# Minibinder replacements against a phage head-tail adapter protein

The target was a phage head-tail adapter protein from a bacterial source, possibly a single domain of it.

Target sequence: MDRSTPITLISETWAPDEYGVNQPTEAEHPAYANVRSVTRAEFFEGGRNGLNPELEFTVFFGDYSGERIVEYNGIRYTVYRTYQGRNDTIELYTERREGNG

The starting design was a 92-residue minibinder: SPELRRKVVEFLNKEPVLDELENFLKSLPGVEVERLSEGQVVGETDDLFVNIIAGALPKQGVYKVLVWFSPIVDGKIEPPDAVVRIYPLKNQ

Folding the sequences together gives this model.
Amino acid sequence: MDRSTPITLISETWAPDEYGVNQPTEAEHPAYANVRSVTRAEFFEGGRNGLNPELEFTVFFGDYSGERIVEYNGIRYTVYRTYQGRNDTIELYTERREGNG
Amino acid sequence: SPELRRKVVEFLNKEPVLDELENFLKSLPGVEVERLSEGQVVGETDDLFVNIIAGALPKQGVYKVLVWFSPIVDGKIEPPDAVVRIYPLKNQ
């Protein structure tokens, strides 16, 4: 697996502001990933659940801290599913928040 | 339920490996447990989905556990929050 594509892993923490309204604080962590399109099966299963699956990112498990947002080429994706087999990598299945296509 | 989340977080203080986390989840009433791989276990109740990802990082000499807790509301799995633990590799 060639993990040579730079991405940014982004996590959010929520805390109340001075008015008691929860606001996010973002932390960014650069990583290298292999990037590929989700499979046809993943695309159709996600669509039935109201998701728009688009990309799979594979990163080192040591670099992943449960971030829910991936930024790639200036576009943000939301991680909706993860998978880790036996290797020291983790697969992040993501959707881009777009209108229907 | 908040009770399941609390129990899992407290159990993480024992620095468990994934097999121990799987057995712990199986010991809890009302939790449906599935081992998806050597590195991943999921658990589900009426109101919470738990995704546990864990493995050794031998070069760093540590074991890493990541748990996503996703509320289930009206049959839909909501966005998760994460708990991460890292502890030294050794006999448990």
């Amino acid at each position: 697996m060639d993990r040579s594509t730079p991405i940014t892993l982004i996590s959010e923490t929520w805390a109340p502001d001075e008015y008691g309204v929860n606001q996010p604080t973002e932390a960014e962590h650069p990583a290298y990933a292999n990037v590929r399109s989700v499979t046809r099966a993943e695309f159709f299963e996600g669509g039935r659940n109201g998701l728009n699956p688009e990309l799979e990112f594979t990163v080192f498990f040591g670099d992943y801290s449960g971030e829910r947002i991936v930024e790639y080429n200036g576009i943000r994706y939301t991680v909706y599913r993860t998978y880790q087999g036996r290797n020291d990598t983790i697969e992040l299945y993501t959707e881009r928040r777009e209108g229907n296509g | 339920s908040p009770e399941l989340r609390r129990k899992v977080v407290e159990f993480l203080n024992k620095e468990p490996v994934l097999d121990e986390l799987e057995n712990f989840l199986k010991s809890l009433p009302g939790v449906e447990v599935e081992r998806l791989s050597e590195g991943q276990v999921v658990g589900e109740t009426d109101d919470l989905f738990v995704n546990i990802i864990a493995g050794a990082l031998p070069k760093q000499g540590v074991y890493k556990v990541l748990v996503w807790f996703s509320p289930i509301v009206d049959g839909k799995i909501e966005p998760p929050d994460a708990v991460v633990r890292i502890y030294p590799l050794k006999n448990q």

The site included a short target helix (F61 to D63), the loop after it (Y64 to G66), and strand residues such as R68 and T78 to Q84. All structures and outcomes here were computed, and none was tested experimentally. Each mutant was made from, and compared with, the best design so far, called the parent.

## G39A, I53T and K64L

Binder G39 grazed target Q84, I53 lay against target F61, T82, Q84 and I90, and K64 hydrogen-bonded to the backbone of target F61, G62 and Y64. The model said these replacements weakened the interface, and it could not place the mutant reliably. Leucine lacks lysine's hydrogen-bonding amine and threonine offers less nonpolar surface than isoleucine, so either could have contributed.

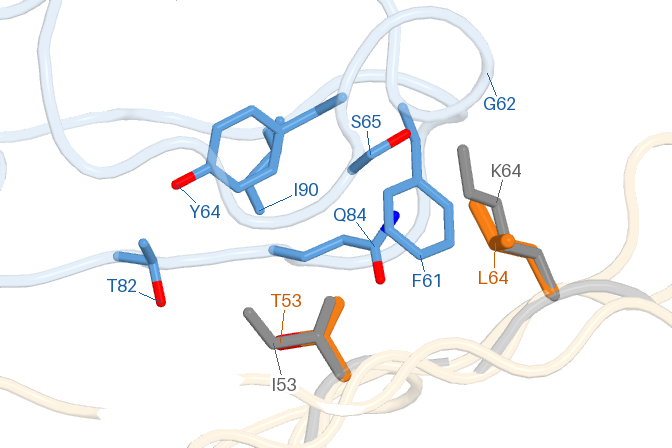
I53T and K64L overlaid on the parent's pose near target F61, G62, Y64 and T82, with old side chains gray, new ones orange and target residues blue. In every panel, a dashed line is a polar contact in that particular model; some don't hold up in repeat predictions, and the text doesn't count them.

## Q40G, P80F and A82L

Binder Q40 hydrogen-bonded to the backbone of target T82 and Q84, P80 rested on target R68, and A82 brushed target S65 and G66. When all three replacements entered the parent, predicted binding weakened and the pose became uncertain. Losing the glutamine amide was a plausible cause, though not an isolated one.

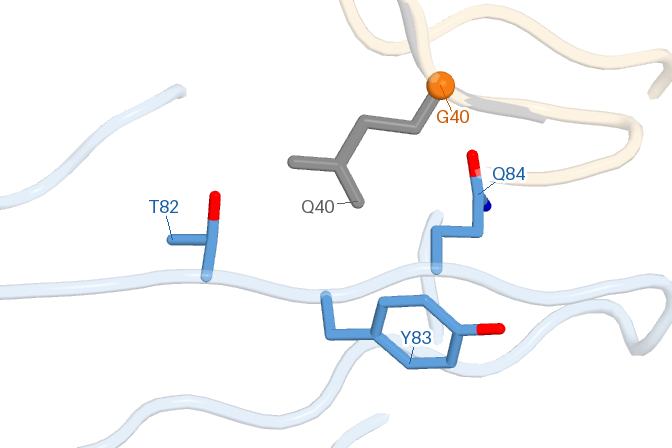
Q40G overlaid on the parent's pose near target T82, Y83 and Q84.

## G39K, I53G and P80R

Binder G39 bordered target Q84, I53 covered the patch around target F61 and I90, and P80 met target R68. Were the binder to take these replacements, the expected result would be a loss of binding. No dependable pose emerged. Glycine may have left the patch bare, or the new arginine may have repelled target R68.

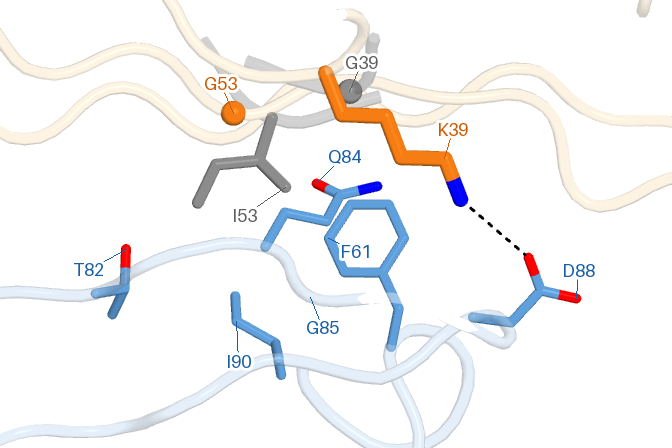
I53G and G39K near target F61, T82, Q84 and I90.

## S37L, G39Y and Q40F

Binder S37 and Q40 both touched target Y83 and hydrogen-bonded to the neighboring target backbone, while G39 skimmed target Q84. With these replacements, modelled binding would probably be compromised. The mutant had no trustworthy placement, perhaps because bulky, largely nonpolar groups suited this hydrogen-bonding edge poorly.

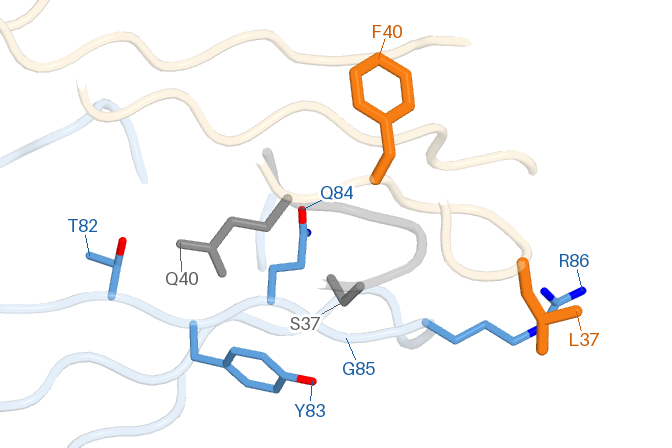
Q40F and S37L overlaid on the parent's pose near target T82, Y83 and Q84.

## S37G

Binder S37 lay against target Y83 and hydrogen-bonded to the backbone of target Q84. The computed call for S37G was weaker binding than the parent's, with the pose unresolved. This lone replacement suggested that the serine hydroxyl mattered, although glycine could also have loosened the strand.

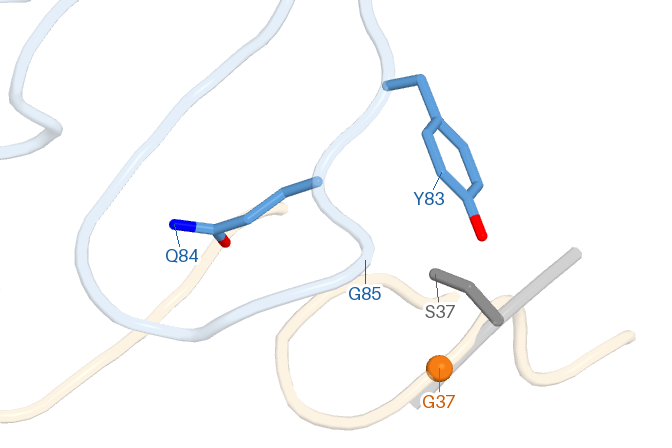
S37G near target Y83, Q84 and G85.

## I86E

Binder I86, on the fifth strand, had no steady contact with the target. The model flagged I86E as a possible affinity gain, and this mutant became the parent.

E86 made no lasting contact either. Elsewhere, binder S37 exchanged its earlier contacts for a different hydrogen bond to target Q84, the G39 backbone also bonded to target Q84, and L57 reached target F60. The contacts did not explain how the replacement caused these shifts.

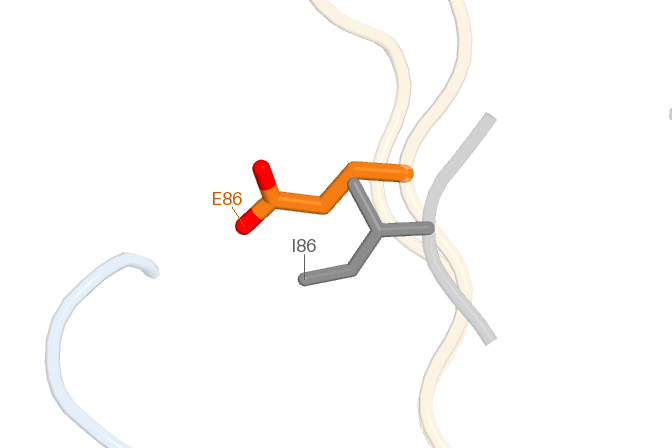
I86E, with no target residue close enough to draw.

## K64M, L66D and V84N

Binder K64 bonded to the target backbone around G62, L66 lay on target F61, Y64 and S65, and V84 touched target S65. The model said these replacements greatly weakened the interface, leaving no credible pose. Methionine could not supply lysine's hydrogen bonds, and aspartate put a charge beside aromatic rings; both were plausible costs.

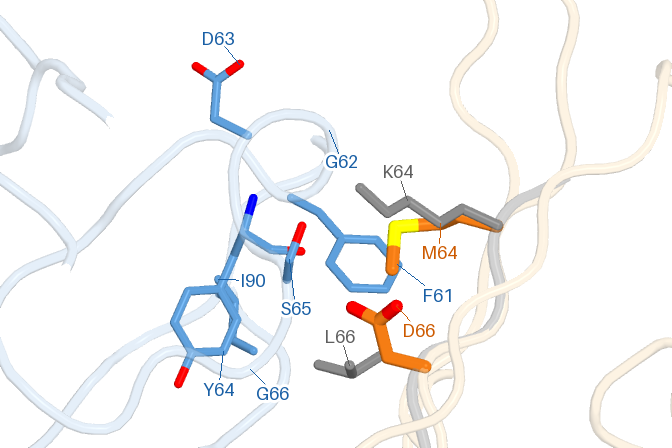
K64M and L66D overlaid on the parent's pose near target F61, G62, Y64 and S65.

## V9I, W68A and A82S

Binder V9 sat in a helix off the interface, and A82 brushed target S65 and G66. Binder W68 hydrogen-bonded to the target G66 backbone and pressed against target G66, R68, V79 and T82. When these replacements entered the parent, predicted binding improved greatly, and all three were carried forward.

Neither I9 nor A68 held a target contact, but S82 settled on target G66, binder P79 gained target T78, and binder P80 gained target Y80. Removing the large indole may have let this loop approach, though no single replacement could be credited. A residue with many contacts had proved dispensable in the model.

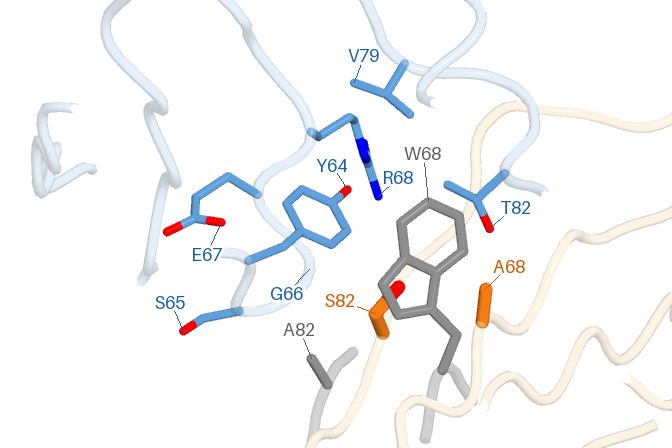
W68A and A82S near target G66, R68, V79 and T82.

## R5K, D47S and F49L

Binder R5, D47 and F49 all lacked steady target contacts. Were the binder to adopt these replacements, the predicted result would be about the same binding, so the parent stayed. L49 reached target R81, but that extra contact brought no evident benefit.

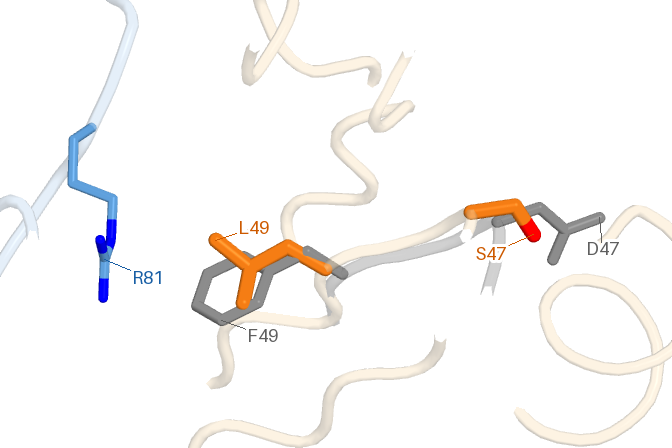
F49L and D47S near target R81.

## L28Q, P29K and D46P

Binder L28, P29 and D46 occupied loops without lasting target contacts. If these replacements were made, modelled binding would probably be unaffected. The new residues also stayed off the target, which likely explained the tolerance, and they were not kept.

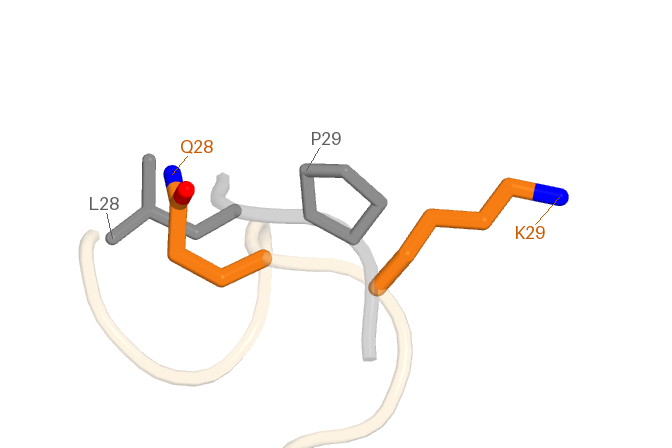
L28Q and P29K, with no target residue close enough to draw.

## E38Q, A54Y and P80M

Binder E38 grazed target Q84, and A54 grazed target F61. Binder P80 lay on target Y80, its backbone hydrogen-bonded to target R68. The computed call was weaker binding than the parent's.

Q38 lost contact, but the Y54 backbone bonded to target Q84 and binder S82 bonded to the target G66 backbone. M80 spread over target Y64, V79, Y80 and T82, bonding backbone to backbone with V79. Losing proline's rigidity and the bond to target R68 may have outweighed these gains, but the contacts did not settle the cause.

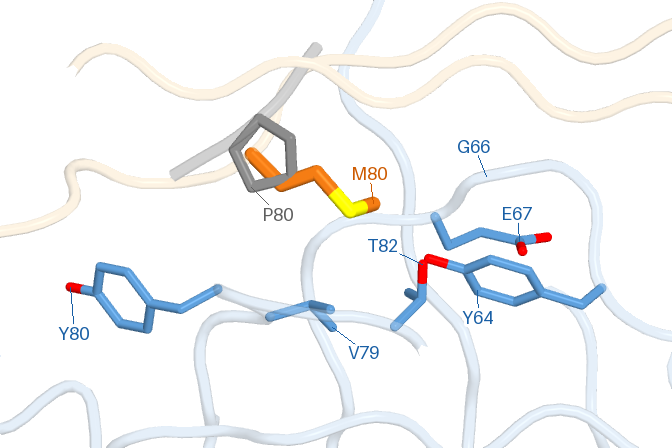
P80M near target Y64, V79, Y80 and T82.

## D47S

Binder D47 had no steady target partner. The model flagged D47S alone as probably neutral for affinity, and the parent was retained. S47 found no partner either, suggesting that this loop charge mattered little.

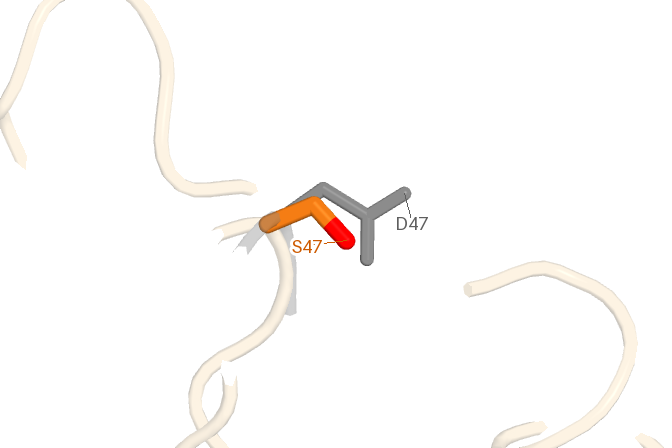
D47S, with no target residue close enough to draw.

## L66S

Binder L66 nestled against target F61 and Y64. The model said L66S severely weakened the interface and gave no reliable pose. This single replacement implied that the aromatic pair needed nonpolar cover, which a small polar serine could not provide.

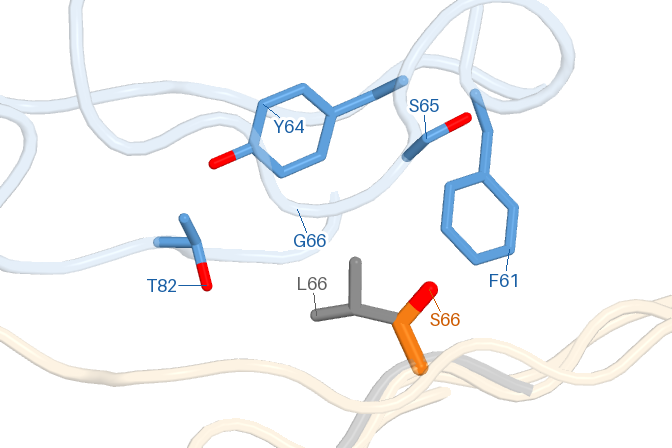
L66S overlaid on the parent's pose near target F61, Y64 and S65.

## P79G

Binder P79 rested on target T78. When P79G entered the parent, predicted binding was essentially unchanged, and it was not kept. G79 only brushed target R68, so the proline's contact with target T78 seemed to contribute little.

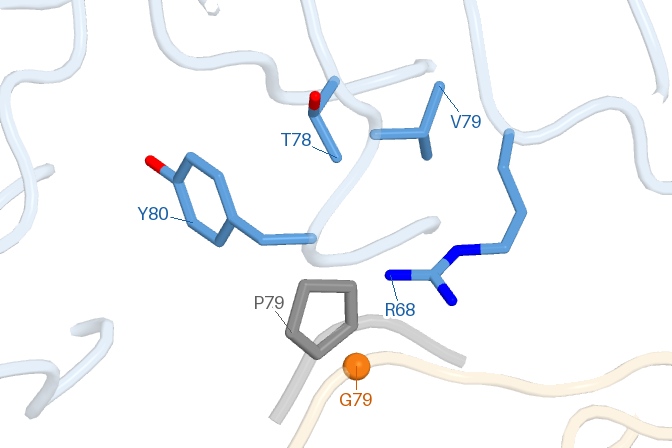
P79G near target R68, T78, V79 and Y80.

## G39Y, A56E and L66W

The binder G39 backbone bonded to target Q84, A56 skimmed target D88, and L66 covered target F61 and Y64. Were the binder to take these replacements, a large loss of binding would be expected. No convincing pose remained. Tryptophan may have been too large for leucine's place, tyrosine may have distorted the glycine loop, or glutamate may have repelled target D88.

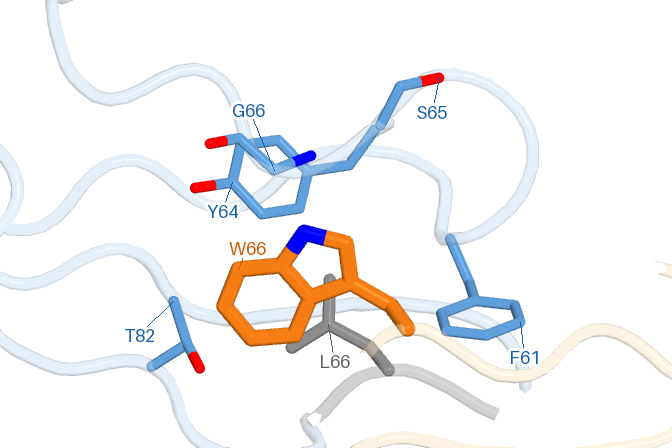
L66W near target F61, Y64, S65 and G66.

## N51R, A54H and Q60E

Binder N51 hydrogen-bonded to the side chain and backbone of target T82, A54 grazed target F61, and Q60 lay on target F60. If these replacements were made, predicted binding would probably be badly compromised. The model could not settle on a pose. Arginine may have been too long to reproduce asparagine's bonds, though the other replacements could share the blame.

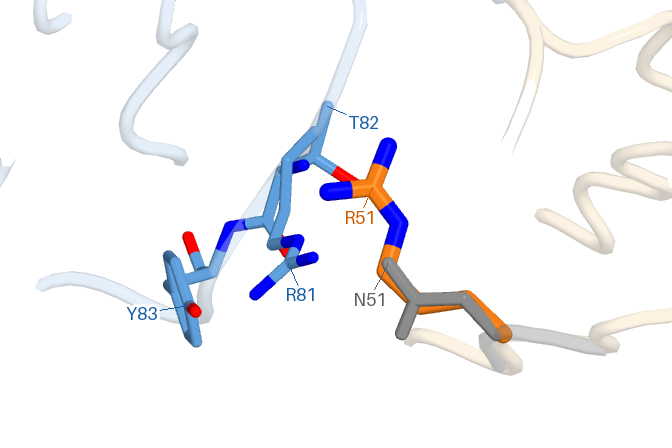
N51R overlaid on the parent's pose near target R81, T82 and Y83.

## S37G, L57A and P79E

Binder S37 bonded to target Q84, L57 touched target F60 and D88, and P79 touched target T78. The computed call was much weaker binding than the parent's, without a dependable pose. S37G had already been unfavorable alone in an earlier parent, and trimming L57 may have added to the loss.

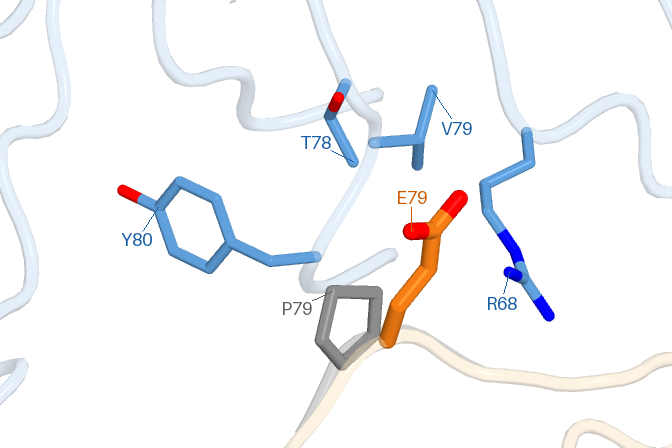
P79E overlaid on the parent's pose near target R68, T78, V79 and Y80.

## The final design

The best design carried V9I, W68A, A82S and I86E. It was predicted to bind far better than the start, with a confidently modelled interface.

Final sequence: SPELRRKVIEFLNKEPVLDELENFLKSLPGVEVERLSEGQVVGETDDLFVNIIAGALPKQGVYKVLVAFSPIVDGKIEPPDSVVREYPLKNQ

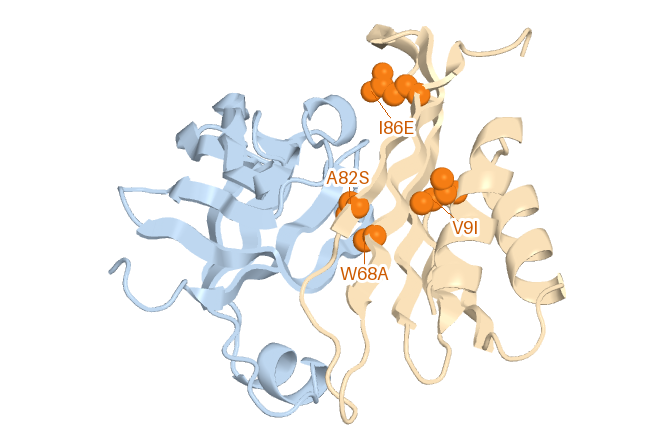
The final complex, with the target pale blue, the binder pale orange and side chains differing from the start as orange spheres.

## What this target wants from a binder

The predictions favored a mid-sized nonpolar core: binder L66 on target F61 and Y64, I53 on the patch spanning target F61 to I90, and L57 on target F60. Around it, they favored hydrogen bonds from binder K64 to the target backbone near G62, and from S37, Q40, N51 and the G39 backbone to target T82 or Q84. Single replacements supported L66 and S37 directly; evidence for the others came from combined changes.

On the other flank, the favored arrangement had small residues at binder positions 68 and 82, binder P80 against target Y80, and a salt bridge from binder D81 to target R68. Binder G75 and I77 also engaged target R48.

The predictions argued against small polar or charged residues at binder position 66, against stripping or enlarging the hydrogen-bonding side chains, and against assuming that more contacts meant tighter binding.